# Nanobody variants against an SbsA Ig-like domain-containing protein

Target, an SbsA Ig-like domain-containing protein from Alteromonadales: MKSVKTLAIISALFVSTVVSANPLTLKDINPVVISSSPLAGTPTVDPSTNEITVTFSSNMMTNKMWSVVKLNNGNFPQITGDVYFKEDSRTFVIPVKLKADTVYAFSINSKNKKGFKGVNGKSVQPYIISFKTAGKA

Starting nanobody, numbered sequentially along the chain: EVQLVESGGGVVQPGGSLRLSCAASGFPFKHFSMSWVRQAPGKGPEWVSSISGRDGETLYADSVKGRFTISRDNSKNTLYLQMNSLRPEDTALYYCAKESGMDGGVDYSSQGTLVTVSS

In silico complex, binder last:
């Protein structure tokens, strides 16, 4: 009982300054792509790869909340089944069929298509995933 | 190209039953979620029911729950809607839809199948 009151007295002046509008955690800012598989920029992806994954910095809204955007300057992969978030609510899965010796590029969100949103309601900053598959042996 | 062809609509009395079919081609049907959407005269589209491609989980609008049953036969690339205890407010043009996988968009047939419930 006494120790709690002592901390409250010391905290009174600091609480007003600590409540200033600084971000507290990654939960308070726009989510970002932190990784993908294939890794964006990879020049020799195995063409037998049958899924693309995208991992975000925080928990995402998962119920039909995505925008995978075609780009004019790259091929878009053939989607072979439903896209979905894994149970972690952070990893998005795109089932695909890839061709050998092919450059693929697409975007996660765009200026006008912001369907990927974190649970804080903030949209993912747009991110381009591009890679090239290996040629046939 | 995705093709969806609905059939099984018709005129029935209130309390009657109909079974709608949707023949699908041009995509790997078993791996995609499918939906029924209806449009009553003078109204916008209304989602009716969905069935998941991943686990077969079904969802229903409150207005049809307990009366309608969505199902699929992946060996025939066919989606079904069993409609029981039909009411006049179920009168609509019924469409099946495939989810596109990109931005929550869906592919609809332009035809649909008409269900009329009247005495």
């Amino acid at each position: 009982m006494k120790s709690v009151k002592t901390l409250a007295i010391i905290s009174a002046l600091f609480v007003s300054t600590v409540v200033s509008a600084n971000p507290l955690t990654l939960k308070d800012i726009n989510p970002v792509v932190i990784s993908s598989s294939p890794l964006a920029g990879t020049p020799t992806v195995d063409p037998s790869t049958n899924e693309i994954t995208v991992t975000f910095s925080s928990n995402m809204m998962t119920n039909k909340m995505w925008s995978v955007v075609k780009l004019n300057n790259g091929n878009f992969p053939q989607i072979t089944g439903d896209v979905y978030f894994k149970e972690d609510s952070r990893t998005f899965v795109i089932p695909v069929k890839l061709k050998a010796d092919t450059v693929y590029a697409f975007s996660i969100n765009s200026k006008n298509k912001k369907g990927f949103k974190g649970v804080n309601g903030k949209s993912v900053q747009p991110y381009i995933i591009s890679f090239k598959t290996a040629g046939k042996a | 190209e995705v093709q969806l062809v609905e059939s099984g609509g018709g005129v029935v009395q209130p309390g009657g039953s109909l079974r709608l079919s949707c023949a699908a081609s041009g995509f790997p049907f078993k791996h995609f979620s499918m939906s029924w959407v209806r449009q009553a005269p003078g109204k916008g589209p209304e989602w009716v029911s969905s069935i998941s491609g991943r686990d077969g989980e079904t969802l229903y609008a409150d207005s049809v729950k307990g009366r309608f049953t969505i199902s699929r036969d992946n060996s025939k690339n066919t989606l079904y809607l069993q409609m029981n205890s039909l009411r006049p407010e179920d009168t609509a043009l019924y469409y099946c839809a495939k989810e596109s996988g990109m931005d929550g968009g869906v592919d609809y047939s332009s035809q649909g199948t008409l269900v009329t419930v009247s005495s």

All structures and binding outcomes here were predicted computationally, not measured.

## 1. Positions 32 and 53

Changing the nanobody's phenylalanine 32 to methionine and glycine 53 to proline was predicted to impair binding severely. Phe32 had rested against target Ile79, Thr80 and Gly81, and the Gly53 backbone had hydrogen-bonded to target Asp82. No reliable binding mode emerged, possibly because proline cannot donate a backbone hydrogen bond.

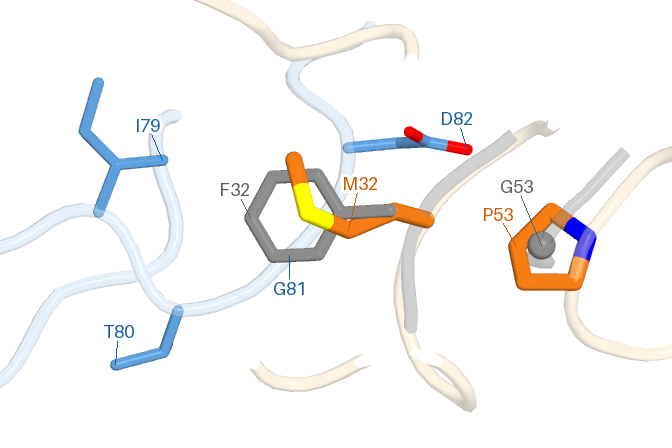
Phenylalanine 32 to methionine and glycine 53 to proline, overlaid on the earlier pose, with old side chains gray, new ones orange and target Ile79 through Asp82 blue. In every panel, a dashed line is a polar contact in that particular model; a bond that most other predictions lack is treated as absent in the text.

## 2. Position 102

Methionine 102 to isoleucine ranked far higher than the start and became the best design so far. Met102 had paired backbones with target Val68 and touched Lys70 and Phe76. In a shifted pose, Ile102 made a backbone hydrogen bond to target Trp66 and lay against Val68, Phe76 and Ile79, a hydrophobic patch that plausibly suited its branched side chain. Binder Gly101 gained a backbone bond with target Val83, while binder Glu99 lost its salt bridge to target Lys64.

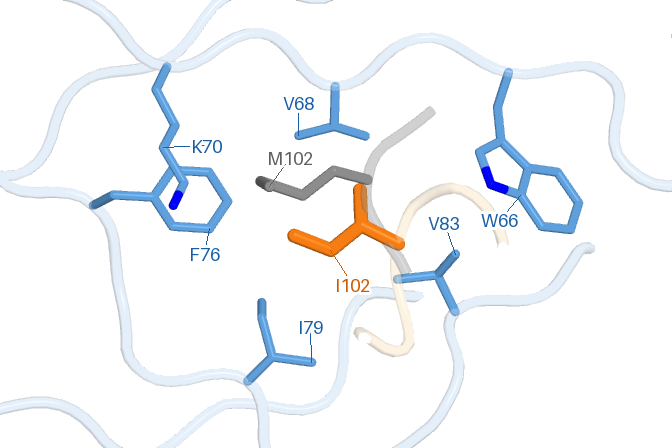
Methionine 102 to isoleucine, near target Trp66, Val68, Phe76 and Ile79.

## 3. Positions 54 and 101

Arginine 54 to tyrosine with glycine 101 to tyrosine greatly underperformed the best design so far in silico. Arg54 had touched target Tyr84, and Gly101 had bonded to target Val83. The mutant could not be placed confidently, perhaps for lack of room for the rings.

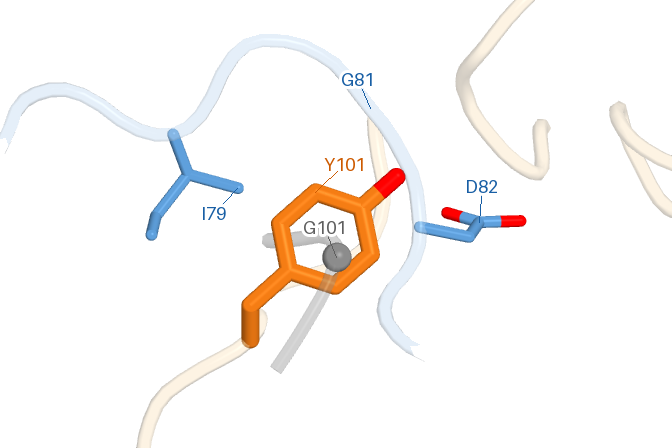
Glycine 101 to tyrosine, overlaid on the earlier pose beside target Ile79, Gly81 and Asp82.

## 4. Position 32

Phenylalanine 32 to tryptophan was predicted to be damaging. Either ring met target Ile79, Thr80 and Gly81, but the pose moved. The backbone bonds from Gly101 to target Val83 and from Ile102 to target Trp66 disappeared. A restored Glu99 salt bridge and backbone pairing of Ile102 with target Val68 apparently did not compensate.

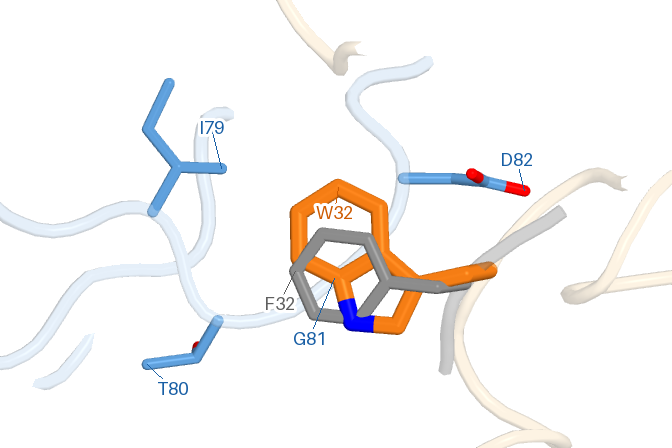
Phenylalanine 32 to tryptophan, beside target Ile79 through Asp82.

## 5. Positions 101 and 102

Glycine 101 to proline plus isoleucine 102 to threonine was predicted to improve binding, and both replacements were kept. Pro101 gave up the bond to target Val83 for a backbone bond to Trp66 and contact with Ile79. Thr102 paired backbones with target Val68 and still touched Phe76, although it and binder Phe32 no longer reached target Ile79. The Glu99 salt bridge to target Lys64 returned. Proline may have stiffened the loop, but neither replacement was tested alone.

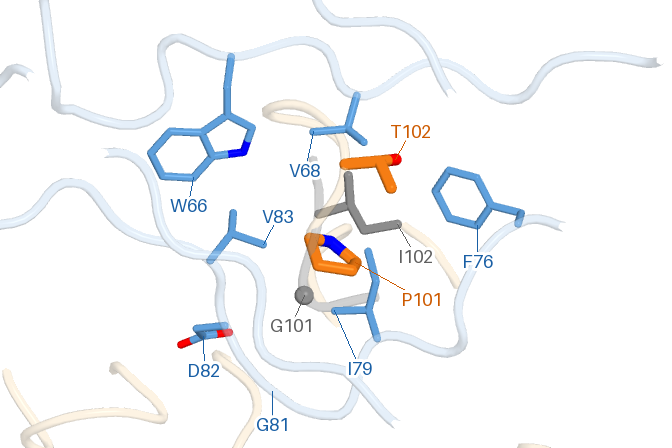
Glycine 101 to proline and isoleucine 102 to threonine, near target Trp66, Val68, Phe76 and Ile79.

## 6. Positions 33 and 102

The mutant combining serine 33 to glutamate and threonine 102 to leucine ranked lower than the best design so far. Ser33 had hydrogen-bonded to target Asp82 through backbone and side chain. Glu33 kept the backbone bond and formed a salt bridge with target Lys64, but brought negative charge close to Asp82, which also lost contact with binder Arg54. Repulsion may have outweighed the new contacts of Leu102 with target Lys70 and Pro101 with target Val83.

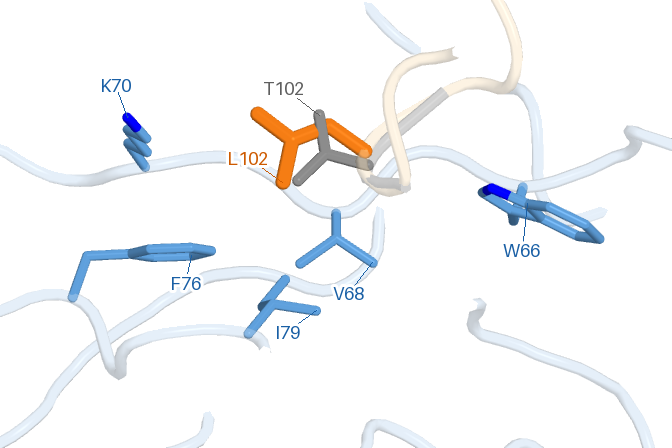
Threonine 102 to leucine, near target Val68, Lys70 and Phe76.

## 7. Positions 33 and 54

Serine 33 to tyrosine with arginine 54 to phenylalanine was expected to give a much weaker binder. Ser33 had bonded to target Asp82, and Arg54 had lain against target Asp82 and Tyr84. No dependable pose was found, suggesting that aromatic bulk suited this acidic spot poorly.

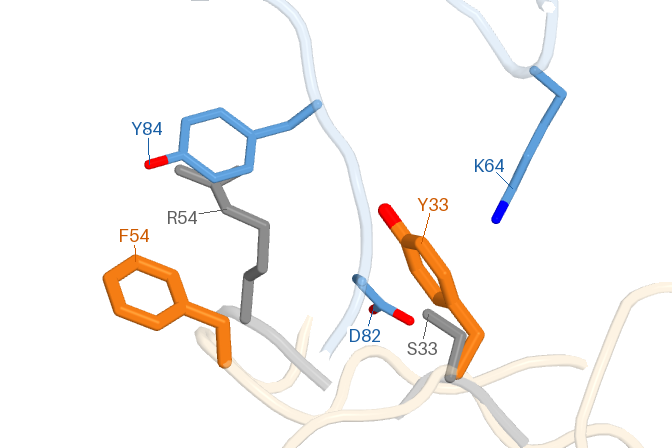
Serine 33 to tyrosine and arginine 54 to phenylalanine, overlaid on the earlier pose near target Lys64, Asp82 and Tyr84.

## 8. Positions 32 and 102

Together, phenylalanine 32 to tryptophan and threonine 102 to methionine outperformed the best design so far in silico and were carried forward. Where Phe32 had touched only target Thr80 and Gly81, Trp32 also reached Ile79 and Asp82. Met102 retained threonine's contacts with target Val68 and Phe76 and added Val69 and Lys70. Broader packing probably helped, though the credit could not be divided. Tryptophan had ranked lower in mutant 4, so its effect may depend on binder residues 101 and 102.

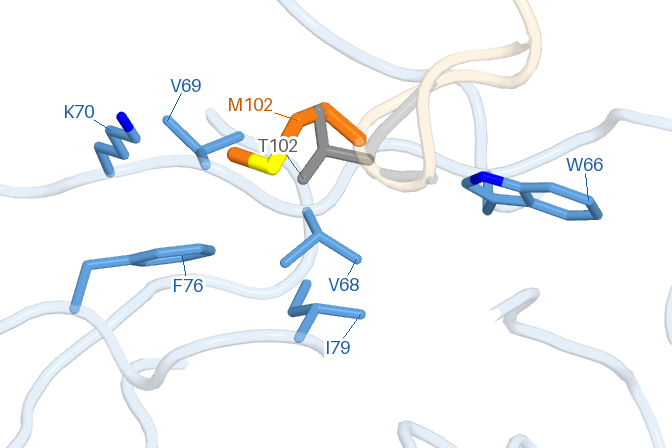
Threonine 102 to methionine, near target Val68, Val69, Lys70 and Phe76.

## 9. Positions 101 and 102

Proline 101 to methionine with methionine 102 to tyrosine ranked far lower than the best design so far. Met101 touched more of the target but lacked proline's backbone bond to target Trp66. Tyr102 hydrogen-bonded to the backbone of target Pro77, while pairing with target Val68 passed to binder Asp103, suggesting that the loop had slipped out of register.

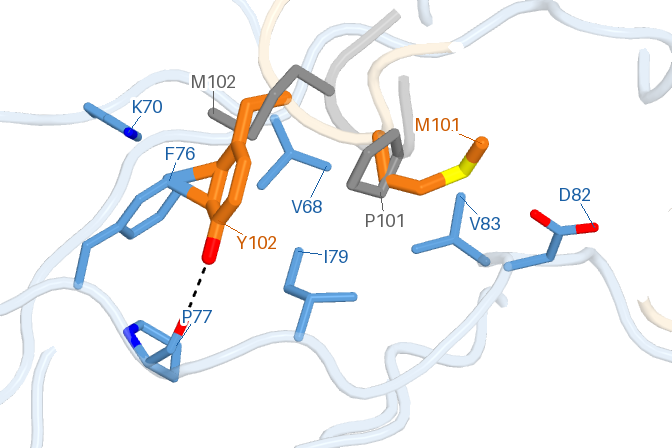
Proline 101 to methionine and methionine 102 to tyrosine, near target Val68, Phe76, Pro77 and Ile79.

## 10. Position 33

Serine 33 to asparagine was predicted to be highly damaging. Serine's hydroxyl had bonded to target Asp82, whereas the mutant had no trustworthy pose. Even a modestly larger polar group may not have fitted there.

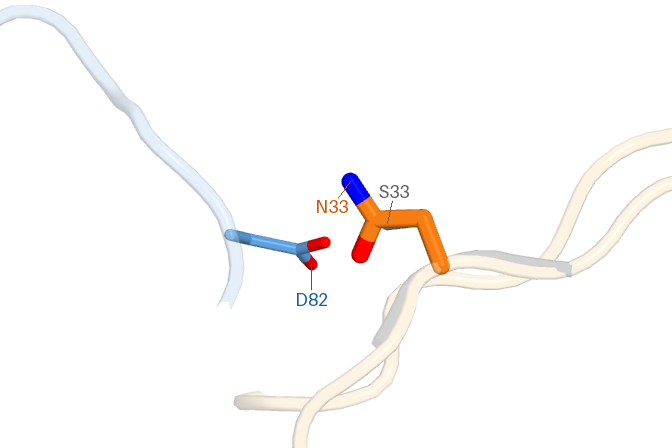
Serine 33 to asparagine, overlaid on the earlier pose beside target Asp82.

## 11. Positions 33 and 104

Changing serine 33 to arginine and glycine 104 to leucine was predicted to impair binding greatly. Ser33 had engaged target Asp82, while Gly104 had only grazed target Lys64 and Trp66. Although arginine complements aspartate in charge, no convincing complex emerged, and added bulk at either position could have been responsible.

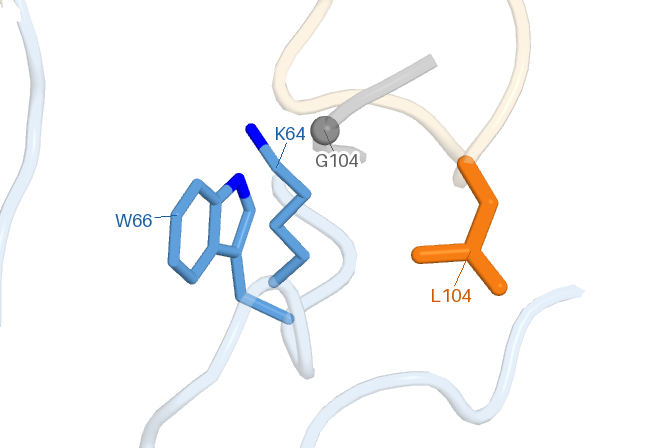
Glycine 104 to leucine, overlaid on the earlier pose near target Lys64 and Trp66.

## 12. Position 54

Arginine 54 to isoleucine ranked far lower. Both residues lay against target Asp82 and Tyr84, so the contacts did not explain the drop. Losing positive charge near the aspartate was one possible cause.

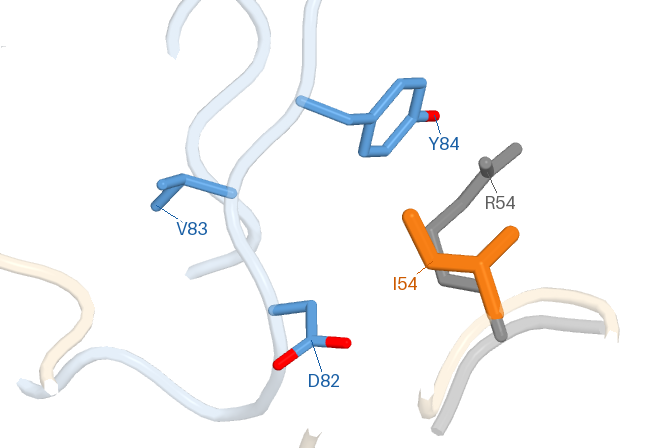
Arginine 54 to isoleucine, beside target Asp82, Val83 and Tyr84.

## 13. Position 101

The proline 101 to valine mutant underperformed by a wide margin in silico. Val101 preserved proline's contacts with target Trp66 and Ile79 and added Asp82 and Val83, while binder Met102 lost target Val69. These modest differences hardly explained the result, hinting that proline's backbone constraint mattered.

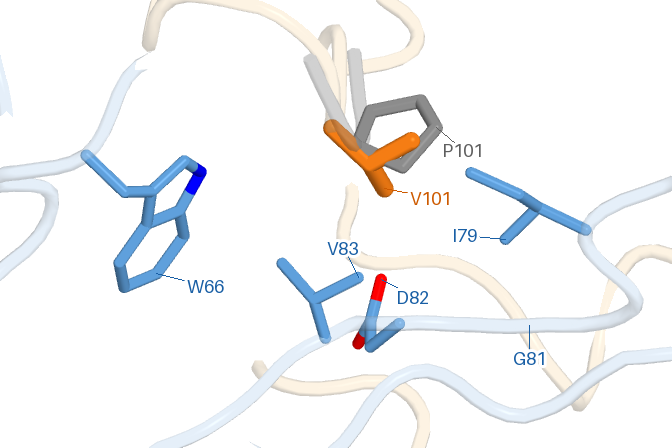
Proline 101 to valine, near target Trp66, Ile79, Asp82 and Val83.

## 14. Positions 32 and 102

With tryptophan 32 to phenylalanine and methionine 102 to tryptophan, the mutant was expected to be a far weaker binder. Phe32 fell short of target Ile79 and Asp82. Trp102 kept the backbone pairing but no longer nestled against target Val68 and Val69. Either loss could have contributed.

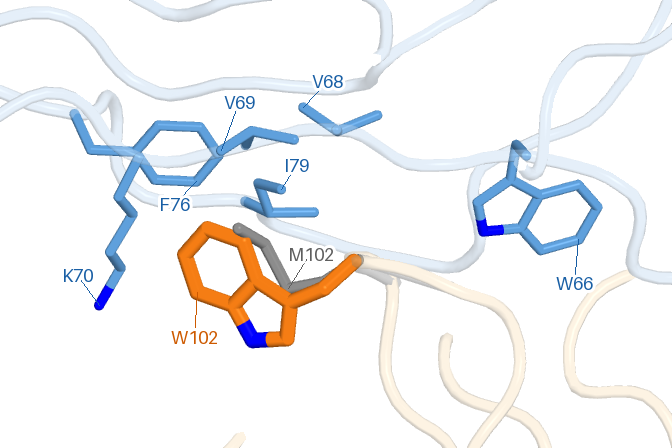
Methionine 102 to tryptophan, near target Val68, Val69, Lys70 and Phe76.

## 15. Position 32

Tryptophan 32 to tyrosine was predicted to be strongly damaging. Tyr32 gained a hydrogen bond to the backbone of target Ile79 but lost tryptophan's packing against Ile79 and Asp82, and binder Met102 lost target Val69. The polar bond apparently could not substitute for the broader ring.

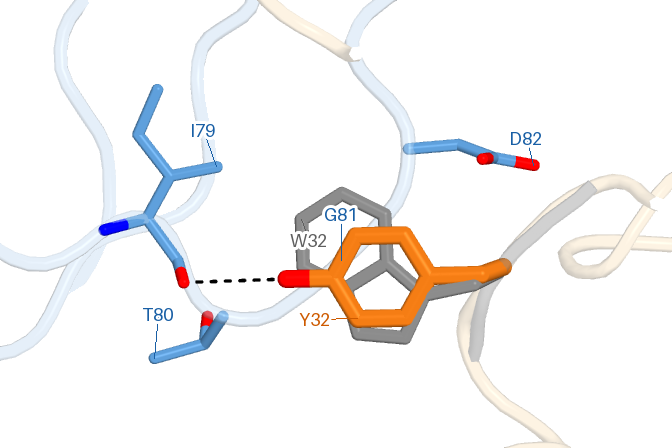
Tryptophan 32 to tyrosine, beside target Ile79 through Asp82.

## 16. Positions 33 and 53

Serine 33 to asparagine combined with glycine 53 to arginine ranked far lower. Both original residues had hydrogen-bonded to target Asp82, and the mutant's placement was uncertain. Asn33 alone had already ranked far lower, so the effect of Arg53 remained unknown.

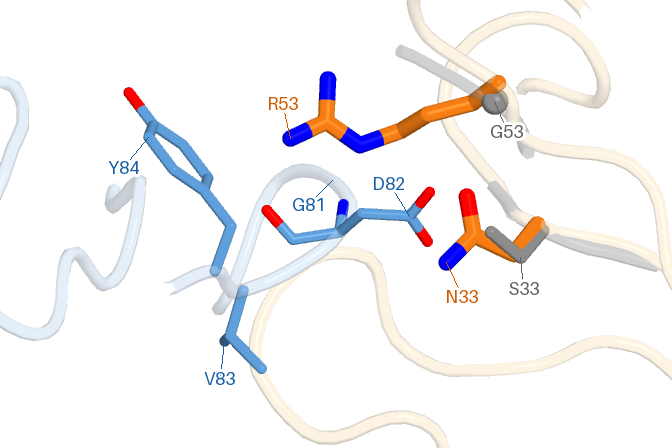
Serine 33 to asparagine and glycine 53 to arginine, overlaid on the earlier pose near target Gly81 through Tyr84.

## What the predictions favor

Mutant 8 was the best overall and ranked far higher than the start, differing from it only by Trp32 and Pro101.

Final sequence: EVQLVESGGGVVQPGGSLRLSCAASGFPFKHWSMSWVRQAPGKGPEWVSSISGRDGETLYADSVKGRFTISRDNSKNTLYLQMNSLRPEDTALYYCAKESPMDGGVDYSSQGTLVTVSS

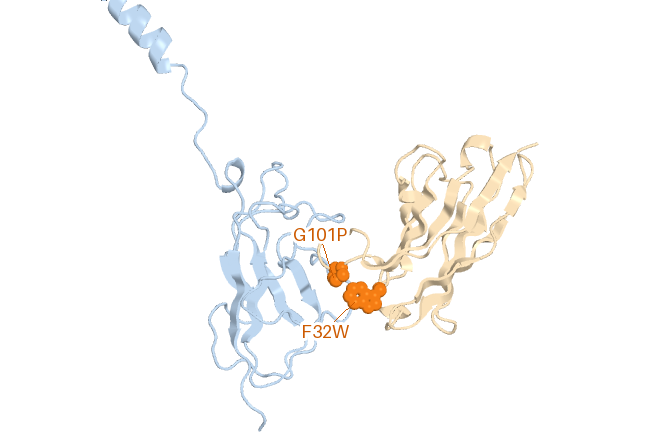
The final complex, with the target pale blue, the binder pale orange and its Trp32 and Pro101 side chains as orange spheres.

The predictions favor a binder that surrounds target Asp82 with hydrogen bonds from the backbones of His31, Ser33 and Gly53 and from the small Ser33 hydroxyl, with positively charged Arg54 alongside. Binder Glu99 adds a salt bridge to target Lys64.

At the target's hydrophobic patch, they favor a rigid Pro101 against target Ile79 and a flexible, nonpolar Met102 that pairs backbones with target Val68 and reaches Val69, Lys70 and Phe76. With that loop in place, the broad ring of Trp32 is preferred over target Ile79 through Asp82.

The predictions argue against larger residues at binder position 33, isoleucine at 54, valine at 101 and tyrosine at 32. Replacing Gly53 or Gly104, or putting aromatic rings at 54, 101 or 102, also looks unfavorable, though these were tried only alongside other replacements.